# One Mutation at a Time: A Minibinder against a DUF2237 Domain

The target is a DUF2237 domain-containing protein from Pseudomonadota, and the chain used here may be only one domain of it.

Target sequence: MCYEKNALNVLETKLQPCSINPLTGFYRDGYCKTFNNDVGQHIICSEMNQAFLDFSKTRGNDLITAVPEYNFRGLTPGDRWCLCADRWIEAFNNNIAPTVVLESTNIKMLEKIDFNTLKKFGIEFQNLN

The binder is a minibinder, a small designed protein of 63 residues built from three helices.

Starting binder sequence: PSKELVDLFYWLRKNAVPDAIFRIIASEVHALGLSEEEEEKEFVKRLKKLKKKVEAELKKANQ

Predicted starting complex, target first:
């Protein structure tokens, strides 16, 4: 299986880990890296808030409820997680998109949304223009 | 990604299976250390098992 090597973030620097607790990322190493069979492209490191979690649940993507069979404990506000790109875009289109950790967001996200728009959600810039 | 994987992903999503479960299954399969070919076969196998479980729940709910 081909997987991403030497990954860059949307700032064009070395991709940083998104979260170790909760453990996220394909390699269980906390990085929003992707691979050929990652159909949803789990590439955007998002910081959860209650509004987004509730929205995501209504859209059929329940990130709150634990699924112990798959060692998924559920997410709470403040947790960081590698979301599918189109789930974040859906939230953005509904004015409910969560904060993004730009240093931990895979550069491939720029194939989906322009940087200047994405930057406005970056925790690093805290709503700067 | 193969057509079969794409179809399975969107089927699971259409039936309200969280995307995180797809990714976790992929990660668990990768951790097995299989060859690339065997890894994809195992991934598909596990997704099909999940699909059958979901289909059974849907059929039960429609009774």
């Amino acid at each position: 299986m081909c997987y991403e090597k030497n990954a860059l973030n949307v700032l064009e620097t070395k991709l940083q880990p998104c979260s170790i607790n909760p453990l996220t990322g394909f390699y269980r190493d906390g990085y929003c890296k992707t691979f050929n069979n990652d159909v949803g492209q789990h590439i955007i490191c998002s910081e959860m808030n209650q509004a987004f979690l509730d929205f995501s649940k209504t859209r059929g993507n329940d990130l709150i409820t634990a699924v112990p069979e798959y060692n998924f404990r559920g997410l709470t506000p403040g947790d960081r997680w590698c979301l599918c790109a189109d789930r974040w875009i859906e939230a953005f289109n509904n004015n409910i998109a969560p904060t993004v950790v730009l240093e931990s967001t895979n550069i491939k996200m720029l194939e989906k949304i322009d940087f200047n728009t994405l930057k406005k959600f970056g925790i690093e810039f805290q709503n700067l223009n | 990604p193969s057509k079969e994987l794409v179809d399975l992903f969107y089927w699971l999503r259409k039936n309200a299976v969280p995307d995180a479960i797809f990714r976790i299954i992929a990660s668990e399969v990768h951790a097995l250390g299989l060859s690339e070919e065997e890894e994809e076969k195992e991934f598909v196998k596990r997704l099909k098992k999940l699909k059958k479980k979901v289909e059974a729940e849907l059929k039960k709910a429609n009774q």

All structures and outcomes described here are computed; none has been measured. Each candidate carries one mutation and is compared with the parent sequence, the best design found so far. If its predicted binding improves, it becomes the new parent sequence.

## The site

The target offers a mixed surface. Its loops supply small and hydrophobic residues (G25, F26, V39, G40, V67, Y70, F72), polar ones (T24, N36, N37, N61) and charged ones (R28, D62, E69). A strand adds W81, C82 and C84, and a helix adds D86 and R87.

Helix 2 of the binder makes much of the starting interface. Its I21, I24 and I25 pack on the target's Y70, and A20 and I24 pack on F72. D19 forms a salt bridge with the target's R87, and E28 forms one with R28. R23 lies against G25, F26 and H42. Helix 1 places V6 and F9 on V39, and its R13 pairs with D86. From helix 3, F43 meets N37 and K53 pairs with E69.

## D19->L

This mutation, at the start of helix 2, greatly reduces predicted binding, and the parent sequence stays. In the parent, the binder's D19 forms a salt bridge with the target's R87, and its backbone hydrogen-bonds to N61. The candidate has no reliable predicted pose, so its new contacts cannot be read. The likely reason is charge: leucine is hydrophobic and cannot pair with R87.

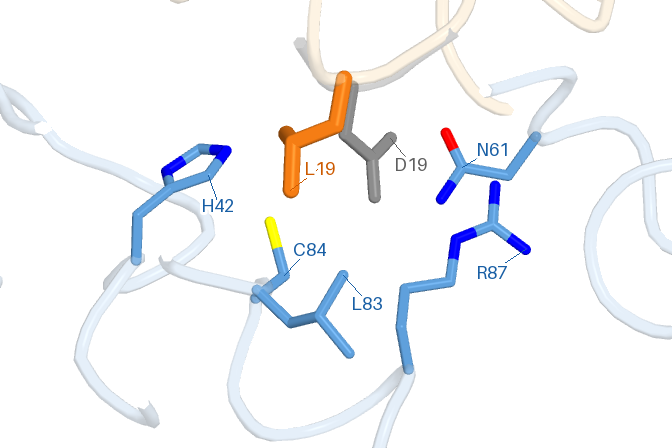
The D19->L mutation near target residues N61, C84 and R87, laid onto the parent pose, with the old side chain gray, the new one orange and the target blue. Each close-up shows one of several predicted models, with close polar atoms joined by dashes; the text goes by what most predictions agree on, which may be fewer bonds.

## E36->Y

Swapping this helix 3 glutamate for tyrosine also leaves predicted binding greatly reduced, so the parent sequence is kept. E36 sits at the edge of the interface, where it only grazes the target's M1. So little contact does not explain so large a loss, and the model settles on no trustworthy pose for the candidate.

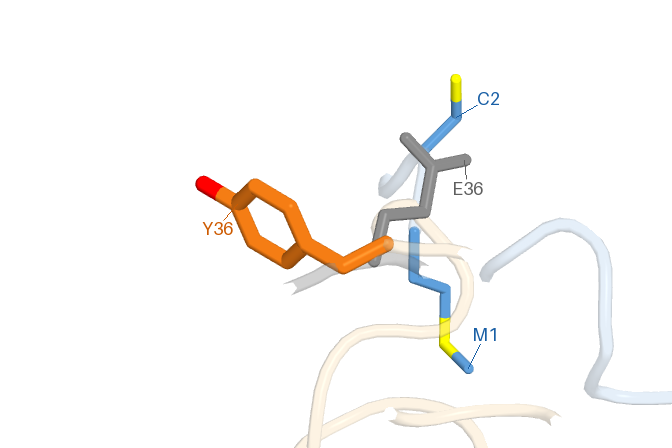
The E36->Y mutation near target residues M1 and C2, laid onto the parent pose.

## P18->S

Predicted binding is greatly reduced by this mutation in the loop before helix 2, and the parent sequence is unchanged. P18 packs on the target's D62. With serine there, the prediction no longer gives a dependable pose. Serine is smaller and lacks proline's rigid ring, so the loop may be held less firmly; this is an inference, since no new contacts can be compared.

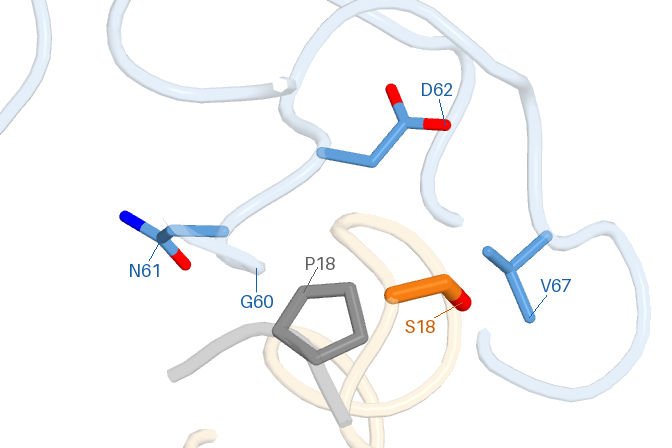
The P18->S mutation near target residues N61, D62 and V67, laid onto the parent pose.

## E28->Y

The candidate with tyrosine at this helix 2 position has greatly reduced predicted binding and is not carried forward. The binder's E28 forms a salt bridge with the target's R28. Tyrosine is neutral and bulkier, so it cannot keep that pairing, which probably contributes to the loss. The candidate's own pose is too uncertain to show what replaces it.

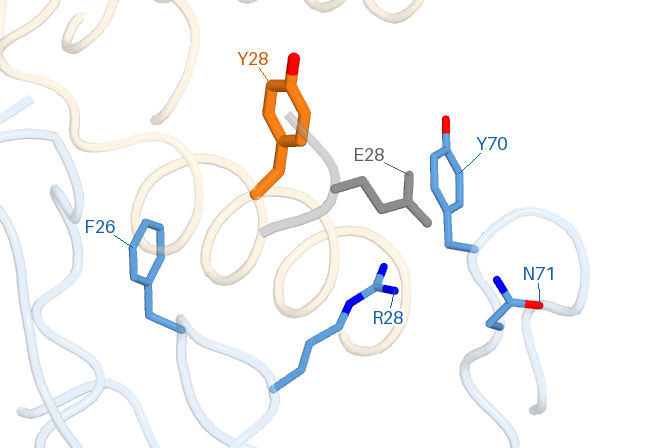
The E28->Y mutation near target residues F26, R28 and Y70, laid onto the parent pose.

## P18->R

Arginine at the loop position already tested with serine again gives greatly reduced predicted binding, and the parent sequence stays. A positive charge near the target's D62 might look attractive, yet the model cannot place this candidate with confidence. Serine and arginine differ in size and charge, but neither has proline's rigid ring, so that rigidity may be what matters here.

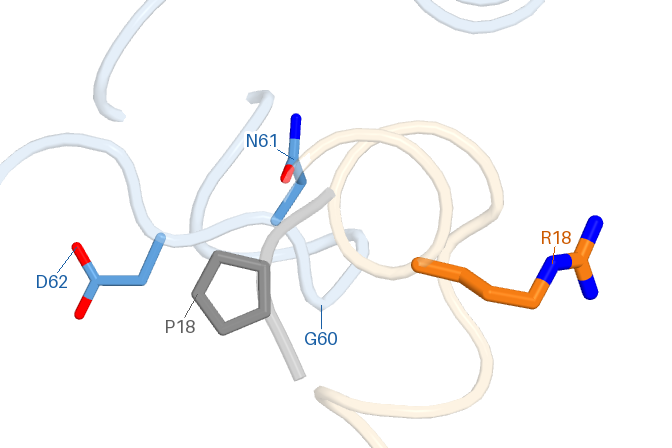
The P18->R mutation near target residues G60, N61 and D62, laid onto the parent pose.

## R23->Q

Here predicted binding is improved, and the candidate becomes the parent sequence. In helix 2, R23 packs on the target's G25, F26 and H42. Q23 keeps G25 and H42, adds W81, and hydrogen-bonds to T24 and to the backbone of G25 and C82. Nearby, the binder's A20 now packs on W81, and S27 hydrogen-bonds to the backbone of G25. A neutral, polar side chain seems to suit this pocket of polar groups better than a long charged one.

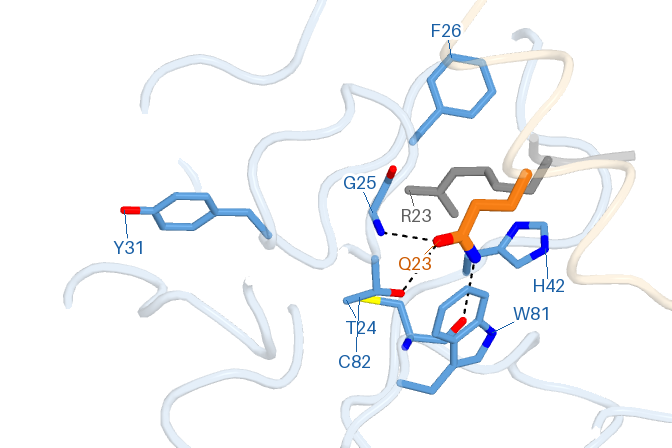
The R23->Q mutation among target residues T24, G25, H42, W81 and C82.

## F43->H

With histidine at this helix 3 position, predicted binding is greatly reduced, and the parent sequence keeps its phenylalanine. F43 packs on the target's N37. Histidine is also aromatic, but smaller and more polar, so the loss may reflect a need for a larger hydrophobic group. No reliable pose emerges to test that idea.

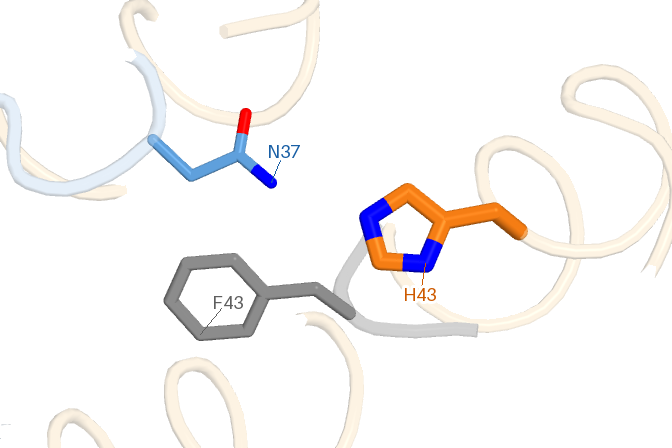
The F43->H mutation near target residue N37, laid onto the parent pose.

## I25->K

Predicted binding is reduced, though less drastically than in the failures so far, and the candidate is set aside. I25, in helix 2, packs on the target's Y70, and K25 still does. The changes appear elsewhere: D19 no longer packs on R87, A20 leaves W81, and Q23 trades its hydrogen bond to T24 for ones to R28 and H42. A charged lysine is probably a poorer partner for the aromatic Y70 than a hydrophobic isoleucine.

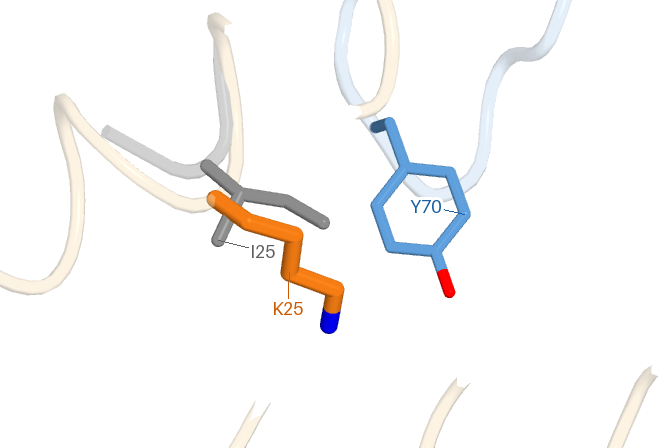
The I25->K mutation beside target residue Y70.

## E28->Y, on the new parent

Repeated now that Q23 is in place, this mutation still greatly reduces predicted binding, and the parent sequence stands. In this parent, E28 merely brushes the target's R28 and no longer forms a salt bridge with it. Losing that bridge therefore cannot be the whole explanation. Tyrosine's bulk, or the missing negative charge near R28, may still matter, but the candidate's pose is too uncertain to decide.

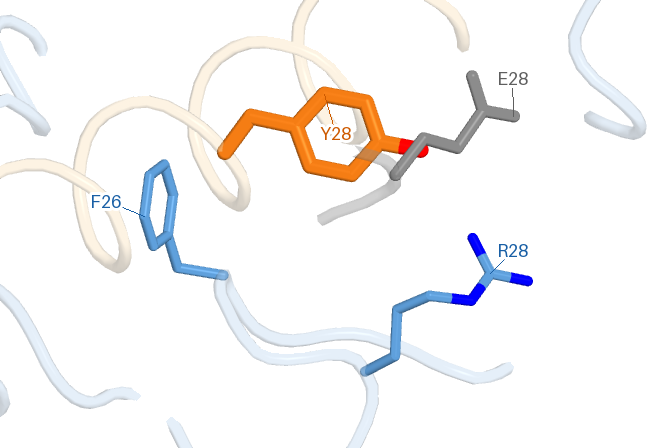
The E28->Y mutation near target residues F26 and R28, laid onto the pose of the parent carrying Q23.

## F9->H

This helix 1 mutation improves predicted binding and is carried forward. F9 packs on the target's V39 and G40; H9 keeps V39 but gives up G40. Other contacts shift both ways. The binder's D19 gains a side-chain hydrogen bond to N61, Q23 packs on F26, and I24 packs on R28. Meanwhile V6 leaves V39, and S27 loses its hydrogen bonds to the backbone of G25 and F26. Histidine's greater polarity may suit this spot, but the mixed contacts do not settle why the candidate does better.

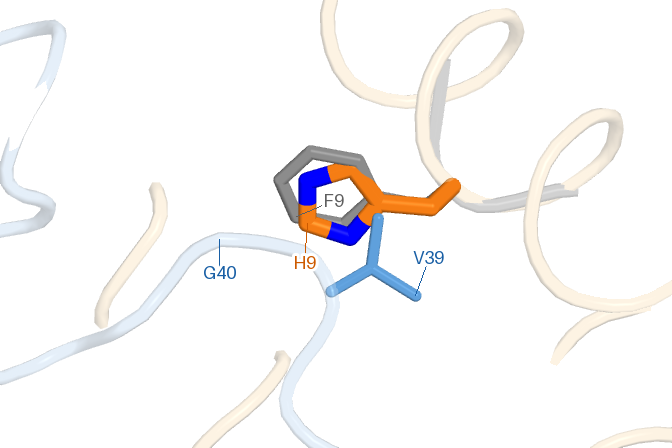
The F9->H mutation near target residues V39 and G40.

## A16->G

Glycine in the loop between helices 1 and 2 gives improved predicted binding, and this candidate becomes the parent sequence. Neither A16 nor G16 does more than skim the target's G60, so direct contact is not the explanation. Elsewhere, V6 packs on V39 again, while S27 loses a hydrogen bond to the backbone of Y27. Glycine is smaller and more flexible than alanine, which may let the loop settle more comfortably.

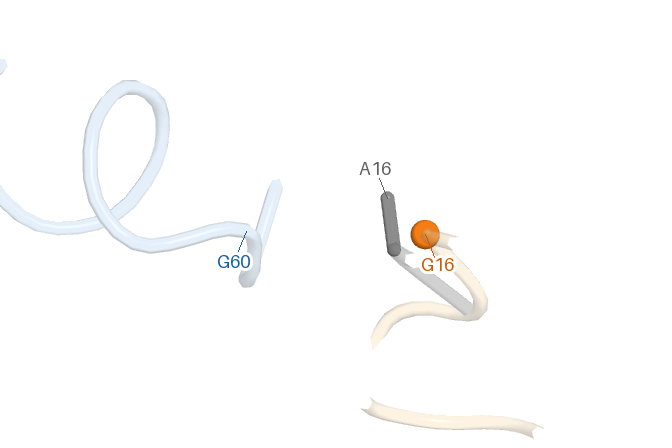
The A16->G mutation near target residue G60.

## F22->Y

Adding a hydroxyl group to this helix 2 side chain greatly reduces predicted binding, so F22 is retained. The contacts barely move: F22 lightly touches the target's F26, and Y22 lightly touches F26 and H42. The binder's I24 does lose its packing on F72. That is a modest change beside so large a drop, and the contacts leave most of it unexplained.

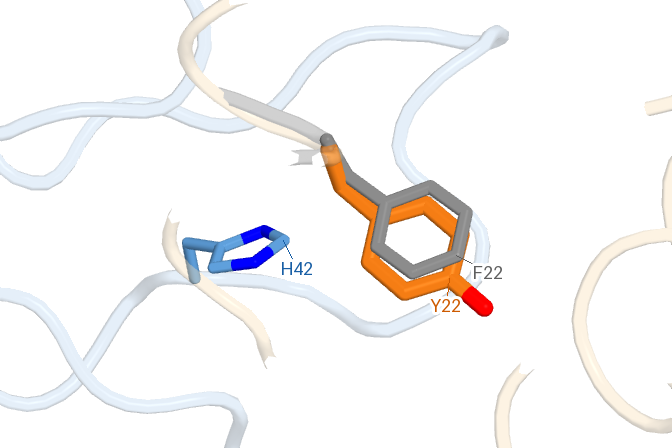
The F22->Y mutation near target residue H42.

## V6->I

Predicted binding is essentially unchanged, and the parent sequence keeps valine. On helix 1, both V6 and I6 pack on the target's V39. Isoleucine is slightly larger but equally hydrophobic, which fits the neutral result.

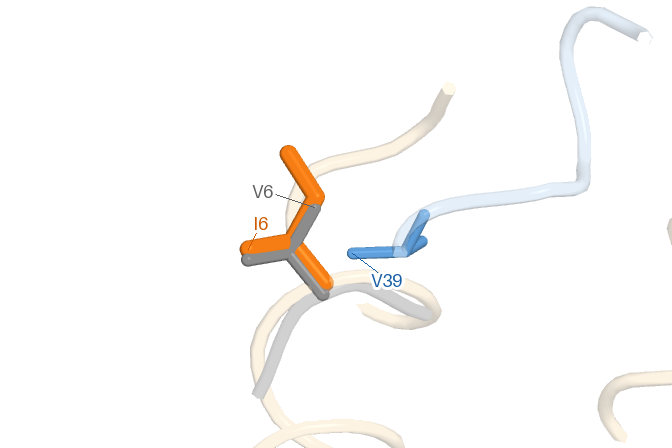
The V6->I mutation beside target residue V39.

## L50->I

This helix 3 mutation makes no real difference to predicted binding, and the parent sequence remains. L50 and I50 each have only slight contact with the target's Y70. The two side chains are alike in size and hydrophobicity, so similar behavior is unsurprising.

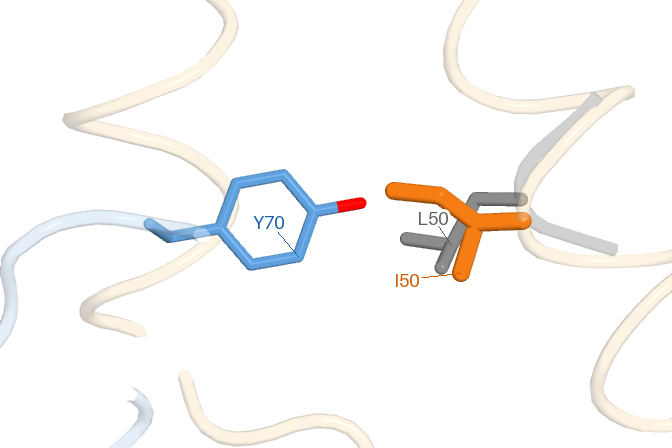
The L50->I mutation near target residue Y70.

## P1->Q

Glutamine at the first residue leaves predicted binding about the same, and the mutation is not adopted. P1 packs on the target's N36 and V39. Q1 keeps both and adds hydrogen bonds with N36, one from its backbone and one from its side chain to the target's backbone. Elsewhere, K53 loses its salt bridge with E69, which may offset the gain.

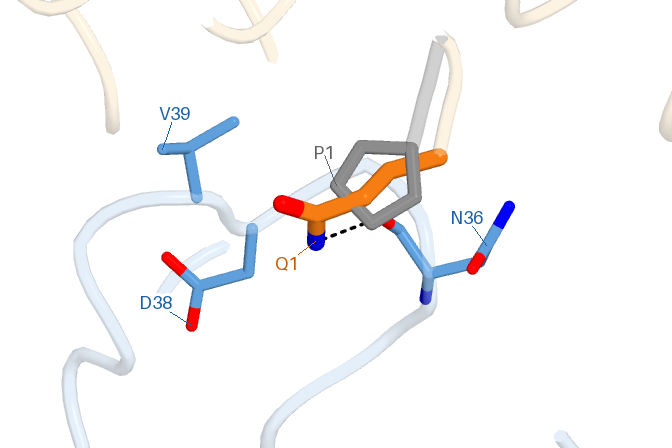
The P1->Q mutation near target residues N36 and V39.

## P1->N

Asparagine at the same position also leaves predicted binding level with the parent sequence, which is kept. N1 touches the target's N36, N37 and V39 only lightly, where P1 packs on N36 and V39. Richer contacts with glutamine and thinner ones with asparagine come out alike, so this end of the binder appears tolerant.

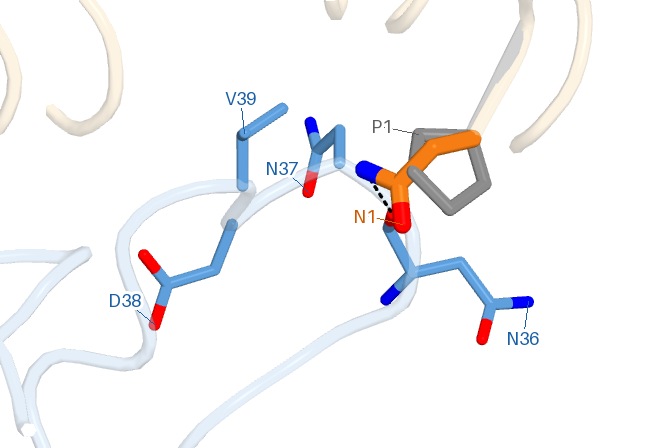
The P1->N mutation near target residues N36, N37 and V39.

## H30->M

Predicted binding is greatly reduced by methionine here, and H30 stays in the parent sequence. In helix 2, H30 packs on the target's Y27. M30 keeps that contact and reaches M1 and F35 as well, but V6 loses V39, I24 loses R28 and A26 loses Y27. Methionine is flexible and not aromatic, so it may be a poorer partner for Y27 despite touching more of the target.

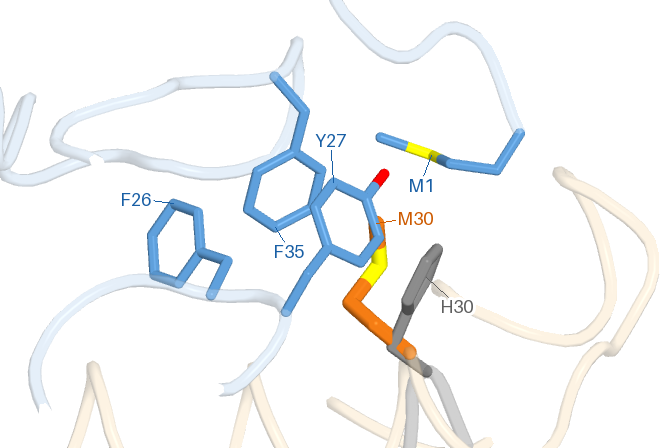
The H30->M mutation near target residues M1, Y27 and F35.

## The final design

The best design carries R23->Q, F9->H and A16->G together, and its predicted binding is far better than that of the starting sequence.

Final binder sequence: PSKELVDLHYWLRKNGVPDAIFQIIASEVHALGLSEEEEEKEFVKRLKKLKKKVEAELKKANQ

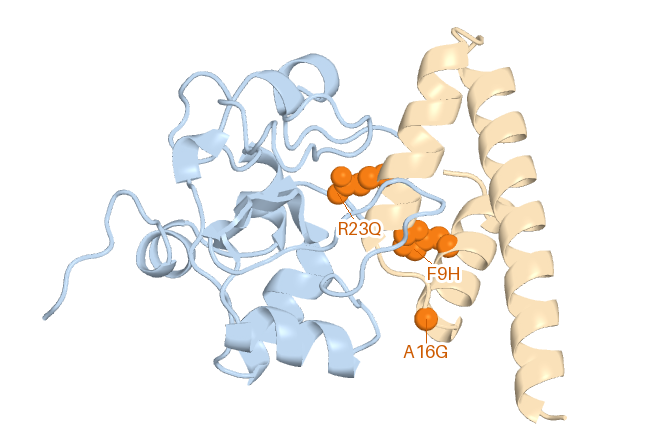
The whole final complex, with the target pale blue, the binder pale orange, and the side chains that differ from the start shown as orange spheres.

## What this target wants from a binder

The predictions favor a binder whose helix 2 carries the center of the interface. Position 23 wants a neutral, polar side chain: glutamine can hydrogen-bond to the target's T24 and to the backbone of G25 and C82, and it outperforms arginine. Position 19 favors aspartate, which pairs with R87; leucine fails there. Position 25 favors a hydrophobic residue against Y70, and lysine is a poor substitute.

Other positions are sensitive for less certain reasons. Keep glutamate at 28, since tyrosine fails in both parents tested, and keep glutamate at 36, phenylalanine at 22 and histidine at 30. Phenylalanine at 43, which packs on F26 and N37 in the final design, is also favored over histidine. Proline at 18 is preferred to both serine and arginine, while glycine at 16 is preferred to alanine.

Around V39, the demands are looser. Position 6 accepts valine or isoleucine, position 9 does better with histidine than phenylalanine, and position 1 tolerates proline, glutamine or asparagine. Position 50 takes leucine or isoleucine equally well.

The wider lesson is to avoid judging a mutation by its new contacts alone. M30 reaches more of the target and is predicted to bind far worse, while G16 gains almost nothing directly and is predicted to bind better.